Student: The target is the bacterial ribonuclease VapC.

Target sequence: MILVDTSVLINFFRGRETAGTRYLEALISEEKPFCINEFIYQELLQGSKNEKEFSTLKSYLGEIPLYSLKLGIQSYENAAILNLKCRRKGVTIRSTVDLLIAETAIENNIPLLHDDEDFVNMARVITELKLAI

Starting minibinder: GPAANWTPEERARNARLRKIYGINPEDVRFAIKILNWALGLLELDDDDDEGETEEEKAARKAKHKERLEKAKAELEALLAEVEAEEQ

Computed backbone of the complex, before any changes:
């Protein structure tokens, strides 16, 4: 099981070839599972340009396995702690959502697939965060 | 064991069954569905990337469509094989 970040899914649907999209294409070709979380779901839907695209994407995303934060308010506290750890080491994470995606991967003990250098920088500090690439 | 006396045809059938052993057809159907969704979204994509010409956009979409259709055809063939063996 692999958590697939918004950046990879956007690049895949648009036909941009990245290390992330090549990995995702291999998962699909090998019939291997992958998942998203609620924040990835929201980010993808927010990118819709019109109602038709929104409705189409919503129907597709509703069939992808959903892996969630598991600890209630503690999950959000944990995400804030990830940010504090990063800042202490001079790593700036510009997106609150990236911290919540990272926390989802950590809590579920699954790797994160991404096309975003912020996750590479985060993983150098946060050893619990495993990256698929 | 008893398999030592198999004909070439029986060995070929057994090797094919081992290749597809453990493949869940629902996982194959899900992969095909993802590819169909990507094809559908690609058809709806009217926007170009920044600085992309109409020719570059058409080439990107055509290349991606070809890759998706090839992957889908391979999975459809696999699904047919898996379902034929599950009777």
């Amino acid at each position: 099981m692999i958590l697939v970040d918004t950046s990879v899914l956007i690049n895949f649907f648009r036909g941009r070839e990245t290390a992330g999209t090549r990995y995702l294409e291999a998962l699909i070709s090998e019939e291997k599972p992958f998942c998203i979380n609620e924040f990835i779901y929201q980010e993808l839907l927010q990118g819709s340009k019109n109602e038709k695209e929104f409705s189409t994407l919503k129907s597709y995303l509703g069939e992808i396995p959903l892996y969630s934060l598991k600890l209630g308010i503690q999950s959000y506290e944990n995400a804030a702690i990830l940010n504090l750890k990063c800042r202490r080491k001079g790593v700036t994470i510009r997106s609150t959502v990236d911290l919540l995606i990272a926390e989802t991967a950590i809590e579920n003990n699954i790797p994160l697939l991404h096309d975003d250098e912020d996750f590479v920088n985060m993983a150098r500090v946060i050893t619990e965060l495993k990256l698929a690439i | 064991g008893p398999a030592a006396n198999w004909t070439p045809e029986e060995r070929a059938r057994n090797a094919r069954l081992r290749k597809i052993y453990g493949i869940n057809p629902e996982d194959v159907r899900f992969a095909i569905k993802i590819l169909n969704w990507a094809l559908g979204l690609l058809e709806l994509d009217d926007d170009d990337d920044e600085g992309e010409t109409e020719e570059e956009k058409a080439a990107r979409k055509a290349k991606h469509k070809e890759r998706l259709e090839k992957a889908k055809a391979e999975l459809e063939a696999l699904l047919a094989e898996v379902e034929a063996e599950e009777q």

All structures and binding effects here are computed, not measured.

True or false: D49Y+L75H makes little difference to the starting design's binding.

Tutor: False; predicted binding deteriorates sharply. Binder loop residue Asp49 forms salt bridges with target Arg14 and Arg16, while Leu75 in binder helix 3 rests against target Glu31. Losing that charge pairing may matter, but no reliable complex emerges, and neither substitution is isolated.

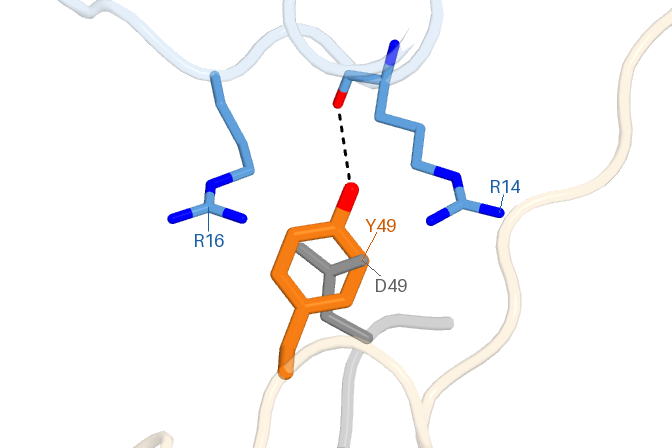
D49Y near target Arg14 and Arg16, with the old side chain gray, the new one orange and target residues blue. Each close-up shows one of several predicted models, with close polar atoms joined by dashes; the discussion ignores those that don't recur across predictions.

Student: What's the likely effect of L68Y?

Tutor: Likely a loss in binding. In binder helix 3, tyrosine keeps leucine's contact with target Phe12 and adds a hydrogen bond to its backbone. However, binder His64 loses its own bond and packing there, suggesting that the larger ring displaces it.

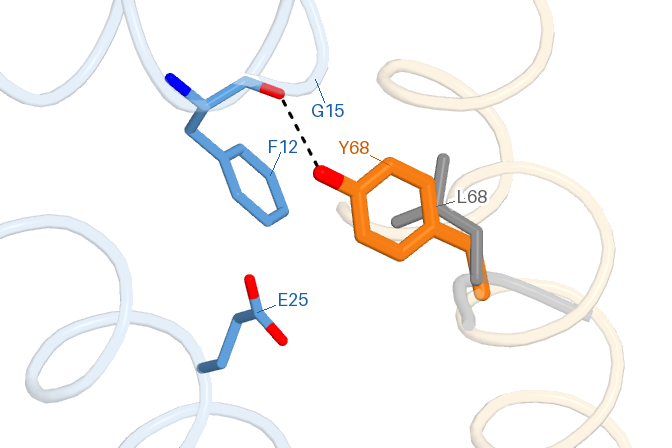
L68Y beside target Phe12, Gly15 and Glu25.

Student: With L41M, would the binder hold on more firmly?

Tutor: Yes, more firmly in the prediction, making this candidate the current lead. This helix 2 position keeps target Phe13 and trades Tyr60 for Leu57. Flexible methionine may fit that hydrophobic patch better than branched leucine.

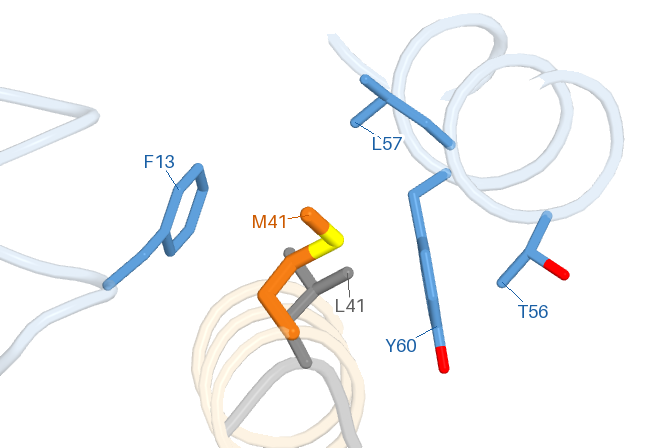
L41M among target Phe13, Leu57 and Tyr60.

Student: True or false: L42F+H64I changes the current lead's binding very little.

Tutor: False; modelled binding is far worse. Leu42 in binder helix 2 only grazes target Phe13. His64 in binder helix 3 hydrogen-bonds to target Phe12's backbone, which isoleucine's side chain cannot do. Without a dependable structure, the cause stays uncertain.

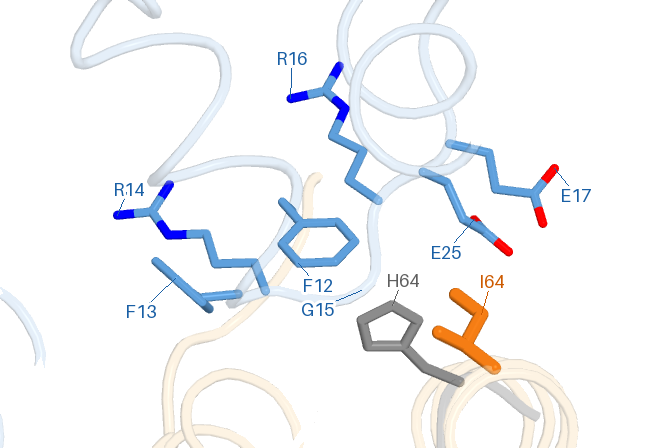
H64I near target Phe12, Arg14 and Gly15.

Student: What should we expect from F30V?

Tutor: Weaker predicted binding. Phe30 in binder helix 2 lies against target Phe34, Ile64 and Pro65. Valine makes no lasting contact, apparently being too short to reach them.

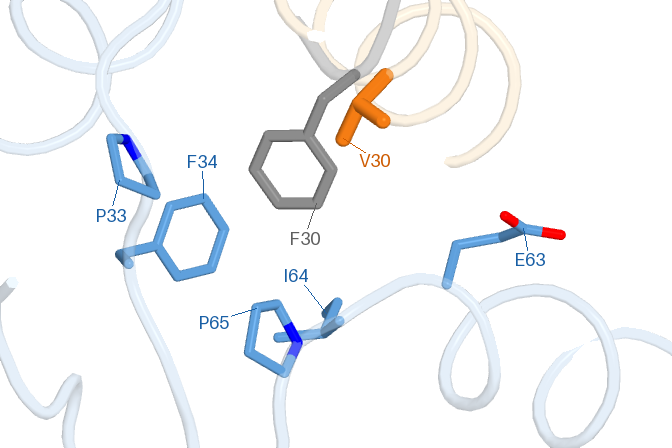
F30V near target Phe34, Ile64 and Pro65.

Student: Would F30Q+R60M give a firmer hold?

Tutor: No, a much weaker one is predicted. Glutamine exchanges the ring's hydrophobic packing for a hydrogen bond to target Glu63's backbone. In binder helix 3, methionine loses arginine's bond to target Arg14's backbone. Binder Asp47 also loses its salt bridges, and either substitution could be responsible.

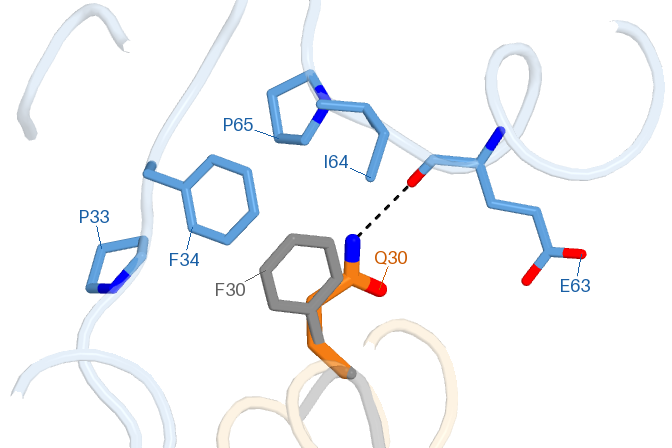
F30Q near target Phe34, Glu63 and Pro65.

Student: True or false: W37R hardly affects binding.

Tutor: False; computed binding falls steeply. Trp37 in binder helix 2 contacts target Phe13, Leu57, Tyr60, Leu61 and Ile64. Arginine retains only Tyr60, and its new salt bridge with target Glu63 seems poor compensation for uncovering a greasy patch.

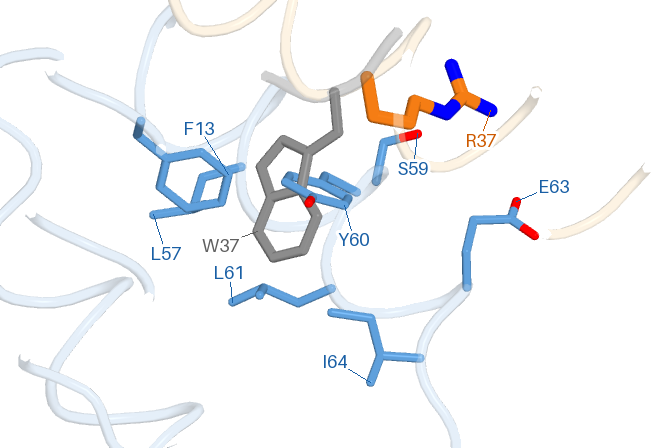
W37R among target Phe13, Tyr60 and Glu63.

Student: What is R60E+H64N likely to do?

Tutor: Expect a large loss in binding. Binder Arg60 and His64 hydrogen-bond to the target backbone at Arg14 and Phe12, respectively. Glutamate cannot donate arginine's bond, and asparagine offers less packing surface than histidine. Either might contribute, but this candidate has no trustworthy placement on the target.

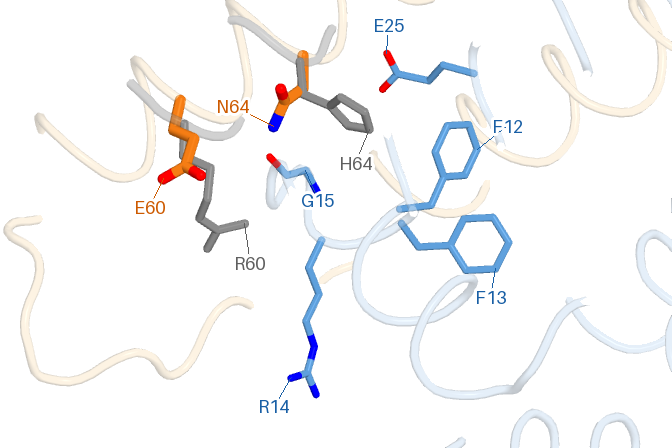
R60E+H64N near target Phe12, Arg14 and Gly15.

Student: Would N36W tighten the binder's grip?

Tutor: No, the modelled grip loosens. In binder helix 2, asparagine brushes target Tyr60, whereas tryptophan packs against it. Binder Asp49 meanwhile loses its salt bridge with target Arg14, though the contacts don't clearly explain the decline.

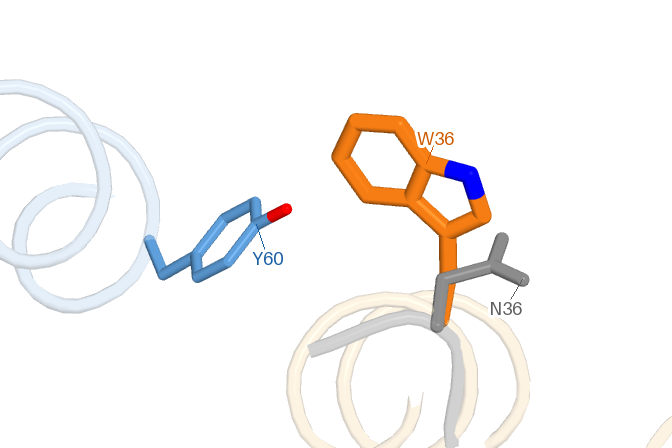
N36W beside target Tyr60.

Student: True or false: H64Y+L75Y leaves binding much as it is.

Tutor: False; predicted binding is far poorer. Binder Tyr64 keeps histidine's contacts and adds target Arg14, while binder Tyr75 gains hydrogen bonds to the target backbone at Ile28 and Ser29. Yet binder Val28, Ala31 and Ala38 each lose a contact, so the added bulk may lever helix 2 away.

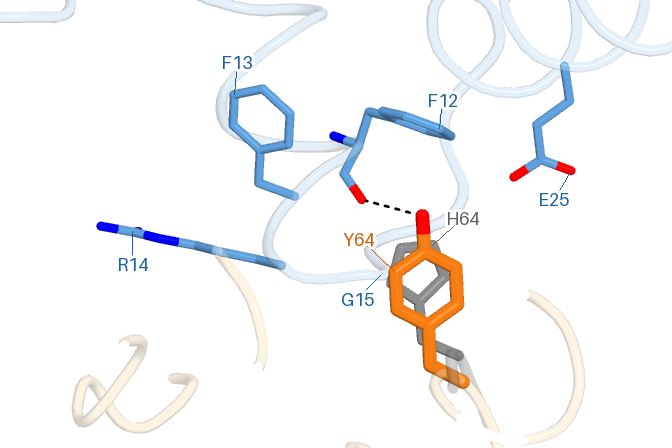
H64Y among target Phe12, Arg14 and Gly15.

Student: What's the probable effect of A38V?

Tutor: A large drop in computed binding. Ala38 in binder helix 2 nestles against target Phe12 and Phe13. Valine touches both too, while binder Asp49 loses its salt bridge with target Arg14. The space may be too tight for a branched side chain, although the contacts alone don't establish that.

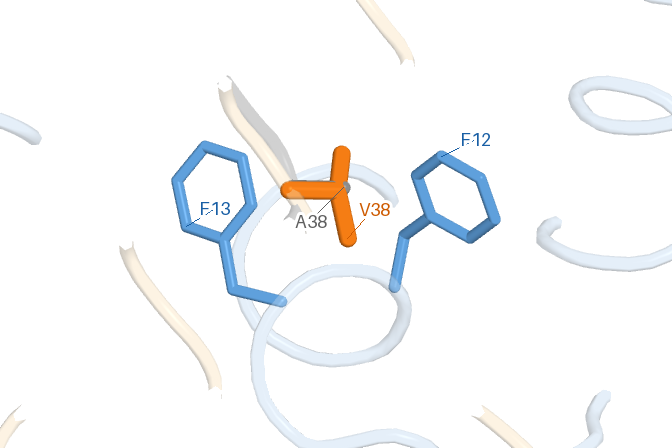
A38V against target Phe12 and Phe13.

Student: With D27N+W37M, would the binder hold on more firmly?

Tutor: Yes, as modelled, and both substitutions join L41M in the current lead. In binder helix 2, Asn27 touches target Glu31 as aspartate does, but without the like charge. Binder Met37 keeps target Phe13, Tyr60 and Ile64 while giving up Leu57 and Leu61. Reduced repulsion or a more adaptable hydrophobic fit could explain the gain.

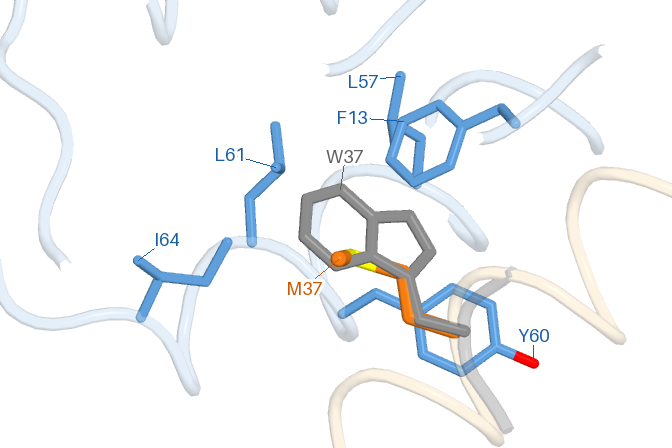
W37M among target Phe13, Tyr60 and Ile64.

Student: True or false: on this new background, F30V makes little difference.

Tutor: False; predicted binding deteriorates again. Binder Phe30 now covers target Pro33, Phe34 and Pro65, while valine merely skims target Glu63. That patch seems to need a large hydrophobic side chain.

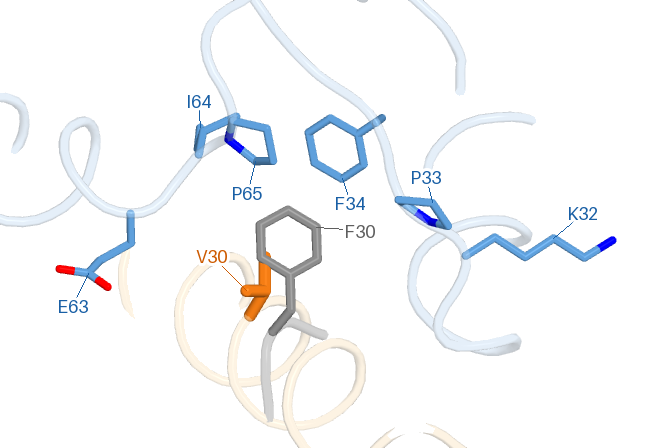
F30V near target Pro33, Phe34, Glu63 and Pro65.

Student: What's the likely result of D45S+D47E?

Tutor: Likely no real change, so the current lead stays. Both binder loop aspartates only graze target Arg14. Serine makes no stable contact, while the longer glutamate forms salt bridges with target Arg14 and Lys49. Those bridges may be worth little, or the substitutions may offset each other.

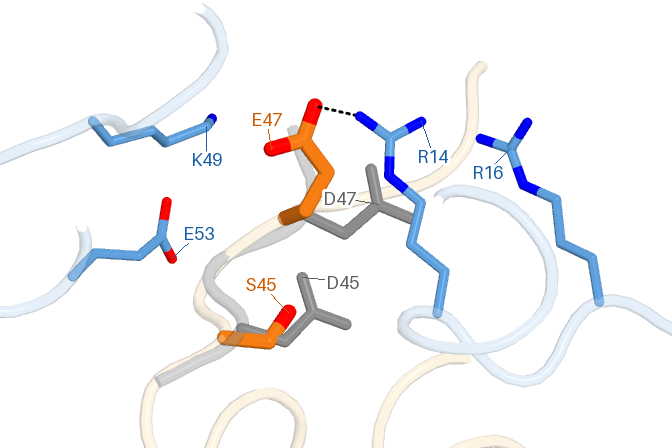
D45S+D47E near target Arg14, Arg16 and Lys49.

Student: Would L35I+H64F hold the target more firmly?

Tutor: No, about as firmly in the prediction, and neither is kept. In binder helix 2, isoleucine preserves leucine's contact with target Ile28. Binder Phe64 loses histidine's hydrogen bond but still lies against target Phe12 and Gly15, suggesting that ring packing matters more here than the bond.

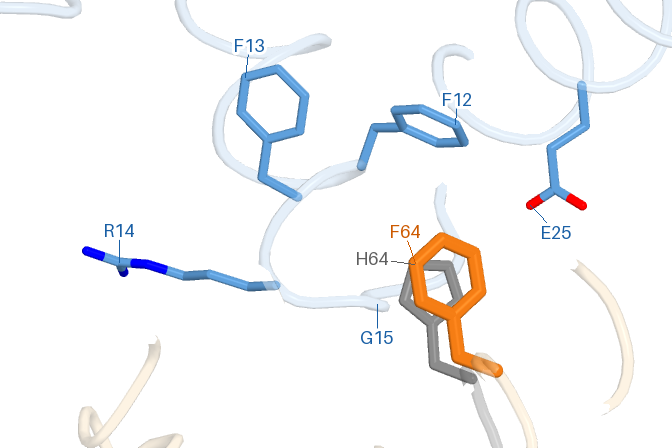
H64F beside target Phe12 and Gly15.

Student: True or false: N27D+D47E changes binding very little.

Tutor: True, by computation, so the current lead stands. Binder Asp27 still touches target Glu31. Binder Glu47 gains a salt bridge with target Lys49 and bonds through its own backbone to target Arg14. Restoring the negative charge beside Glu31 might cancel a gain in the loop, or both effects might be small.

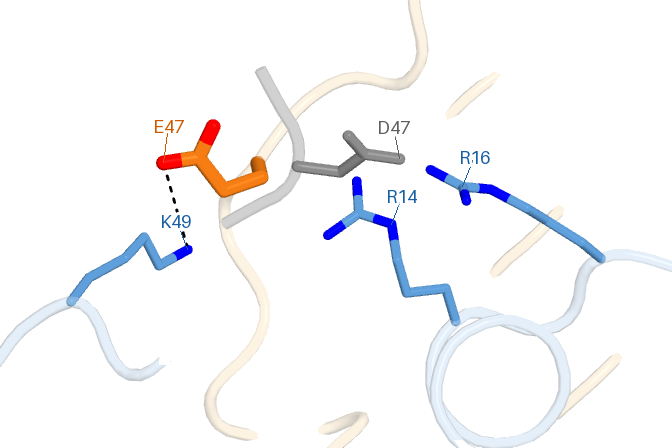
D47E near target Arg14 and Lys49.

Student: What should we expect from D47E+D48P?

Tutor: A predicted gain in binding, and this candidate becomes the current lead. Binder Glu47 again bonds through its backbone to target Arg14 and rests against target Lys49. Binder Pro48 just brushes Arg14, where aspartate has no lasting contact. Proline may stiffen the loop in a useful shape, though it is never tried alone.

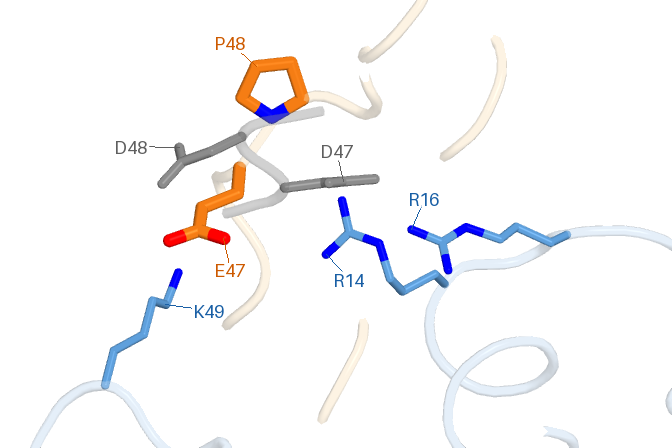
D47E+D48P near target Arg14, Arg16 and Lys49.

Student: Would N36S+L75Y give a firmer hold?

Tutor: No, the modelled hold is far weaker. Binder Ser36 keeps the bond from its backbone to target Tyr60. Binder Tyr75 again bonds to target Ile28 and Ser29, but binder Ala31 loses target Ile28, and binder Leu78 loses target Glu31. Both candidates containing L75Y fare badly, which suggests crowding without proving it.

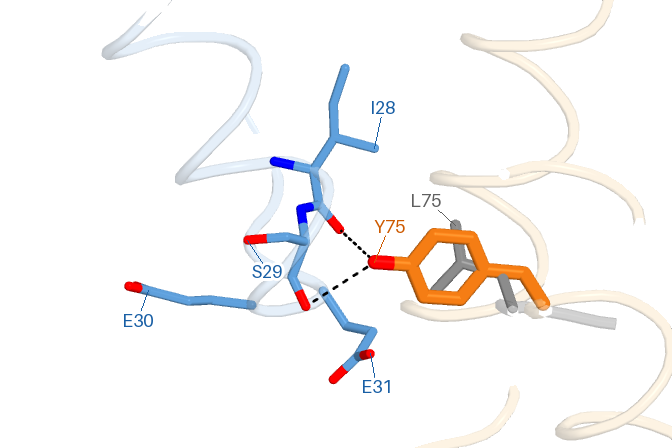
L75Y beside target Ile28, Ser29 and Glu31.

Student: True or false: D45A+R60P has little effect on binding.

Tutor: False; predicted binding drops sharply. Binder Asp45's salt bridge with target Arg14 disappears, as does binder Arg60's bond to that residue's backbone. Binder Glu47 and Asp49 lose contacts too. Proline may distort helix 3 and the neighboring loop, but the lost charge could also contribute.

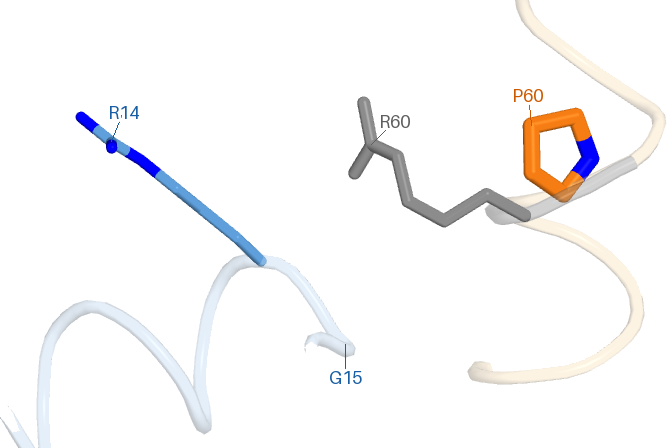
R60P near target Arg14 and Gly15.

Student: Which candidate is best overall?

Tutor: The one carrying D27N+W37M+L41M+D47E+D48P. It is predicted to bind far better than the starting design, with a confidently modelled interface.

Final sequence: GPAANWTPEERARNARLRKIYGINPENVRFAIKILNMALGMLELDDEPDEGETEEEKAARKAKHKERLEKAKAELEALLAEVEAEEQ

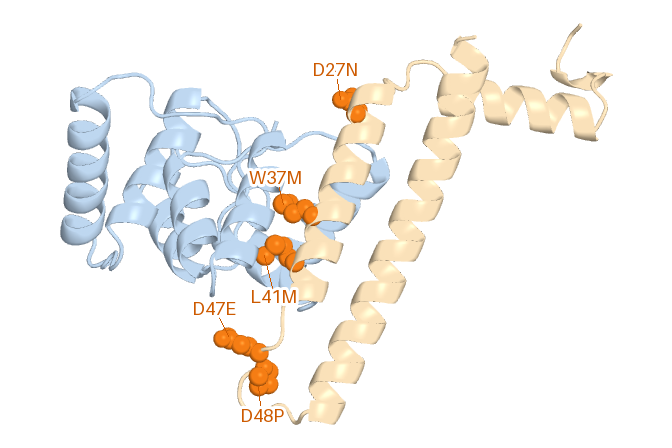
The final complex, with the target pale blue, the binder pale orange and the substituted side chains as orange spheres.

Student: So what does VapC want from a binder?

Tutor: The predictions favor a hydrophobic face on binder helix 2, with a large ring at position 30, small alanine at 38, and flexible methionines at 37 and 41 against target Phe13 and its neighbors. Neutral asparagine at binder position 27 may help beside target Glu31.

They also favor an acidic binder loop, with Asp45, Glu47 and Asp49 facing target Arg14, Arg16 and Lys49, perhaps steadied by binder Pro48. In binder helix 3, they support keeping Arg60 for its bond to the target backbone, histidine or phenylalanine at 64, and leucines at 68 and 75.

They argue against shrinking binder position 30, putting arginine at 37, or adding bulk at 36, 38, 68 and probably 75. An extra hydrogen bond or salt bridge seldom appears to repay lost hydrophobic packing.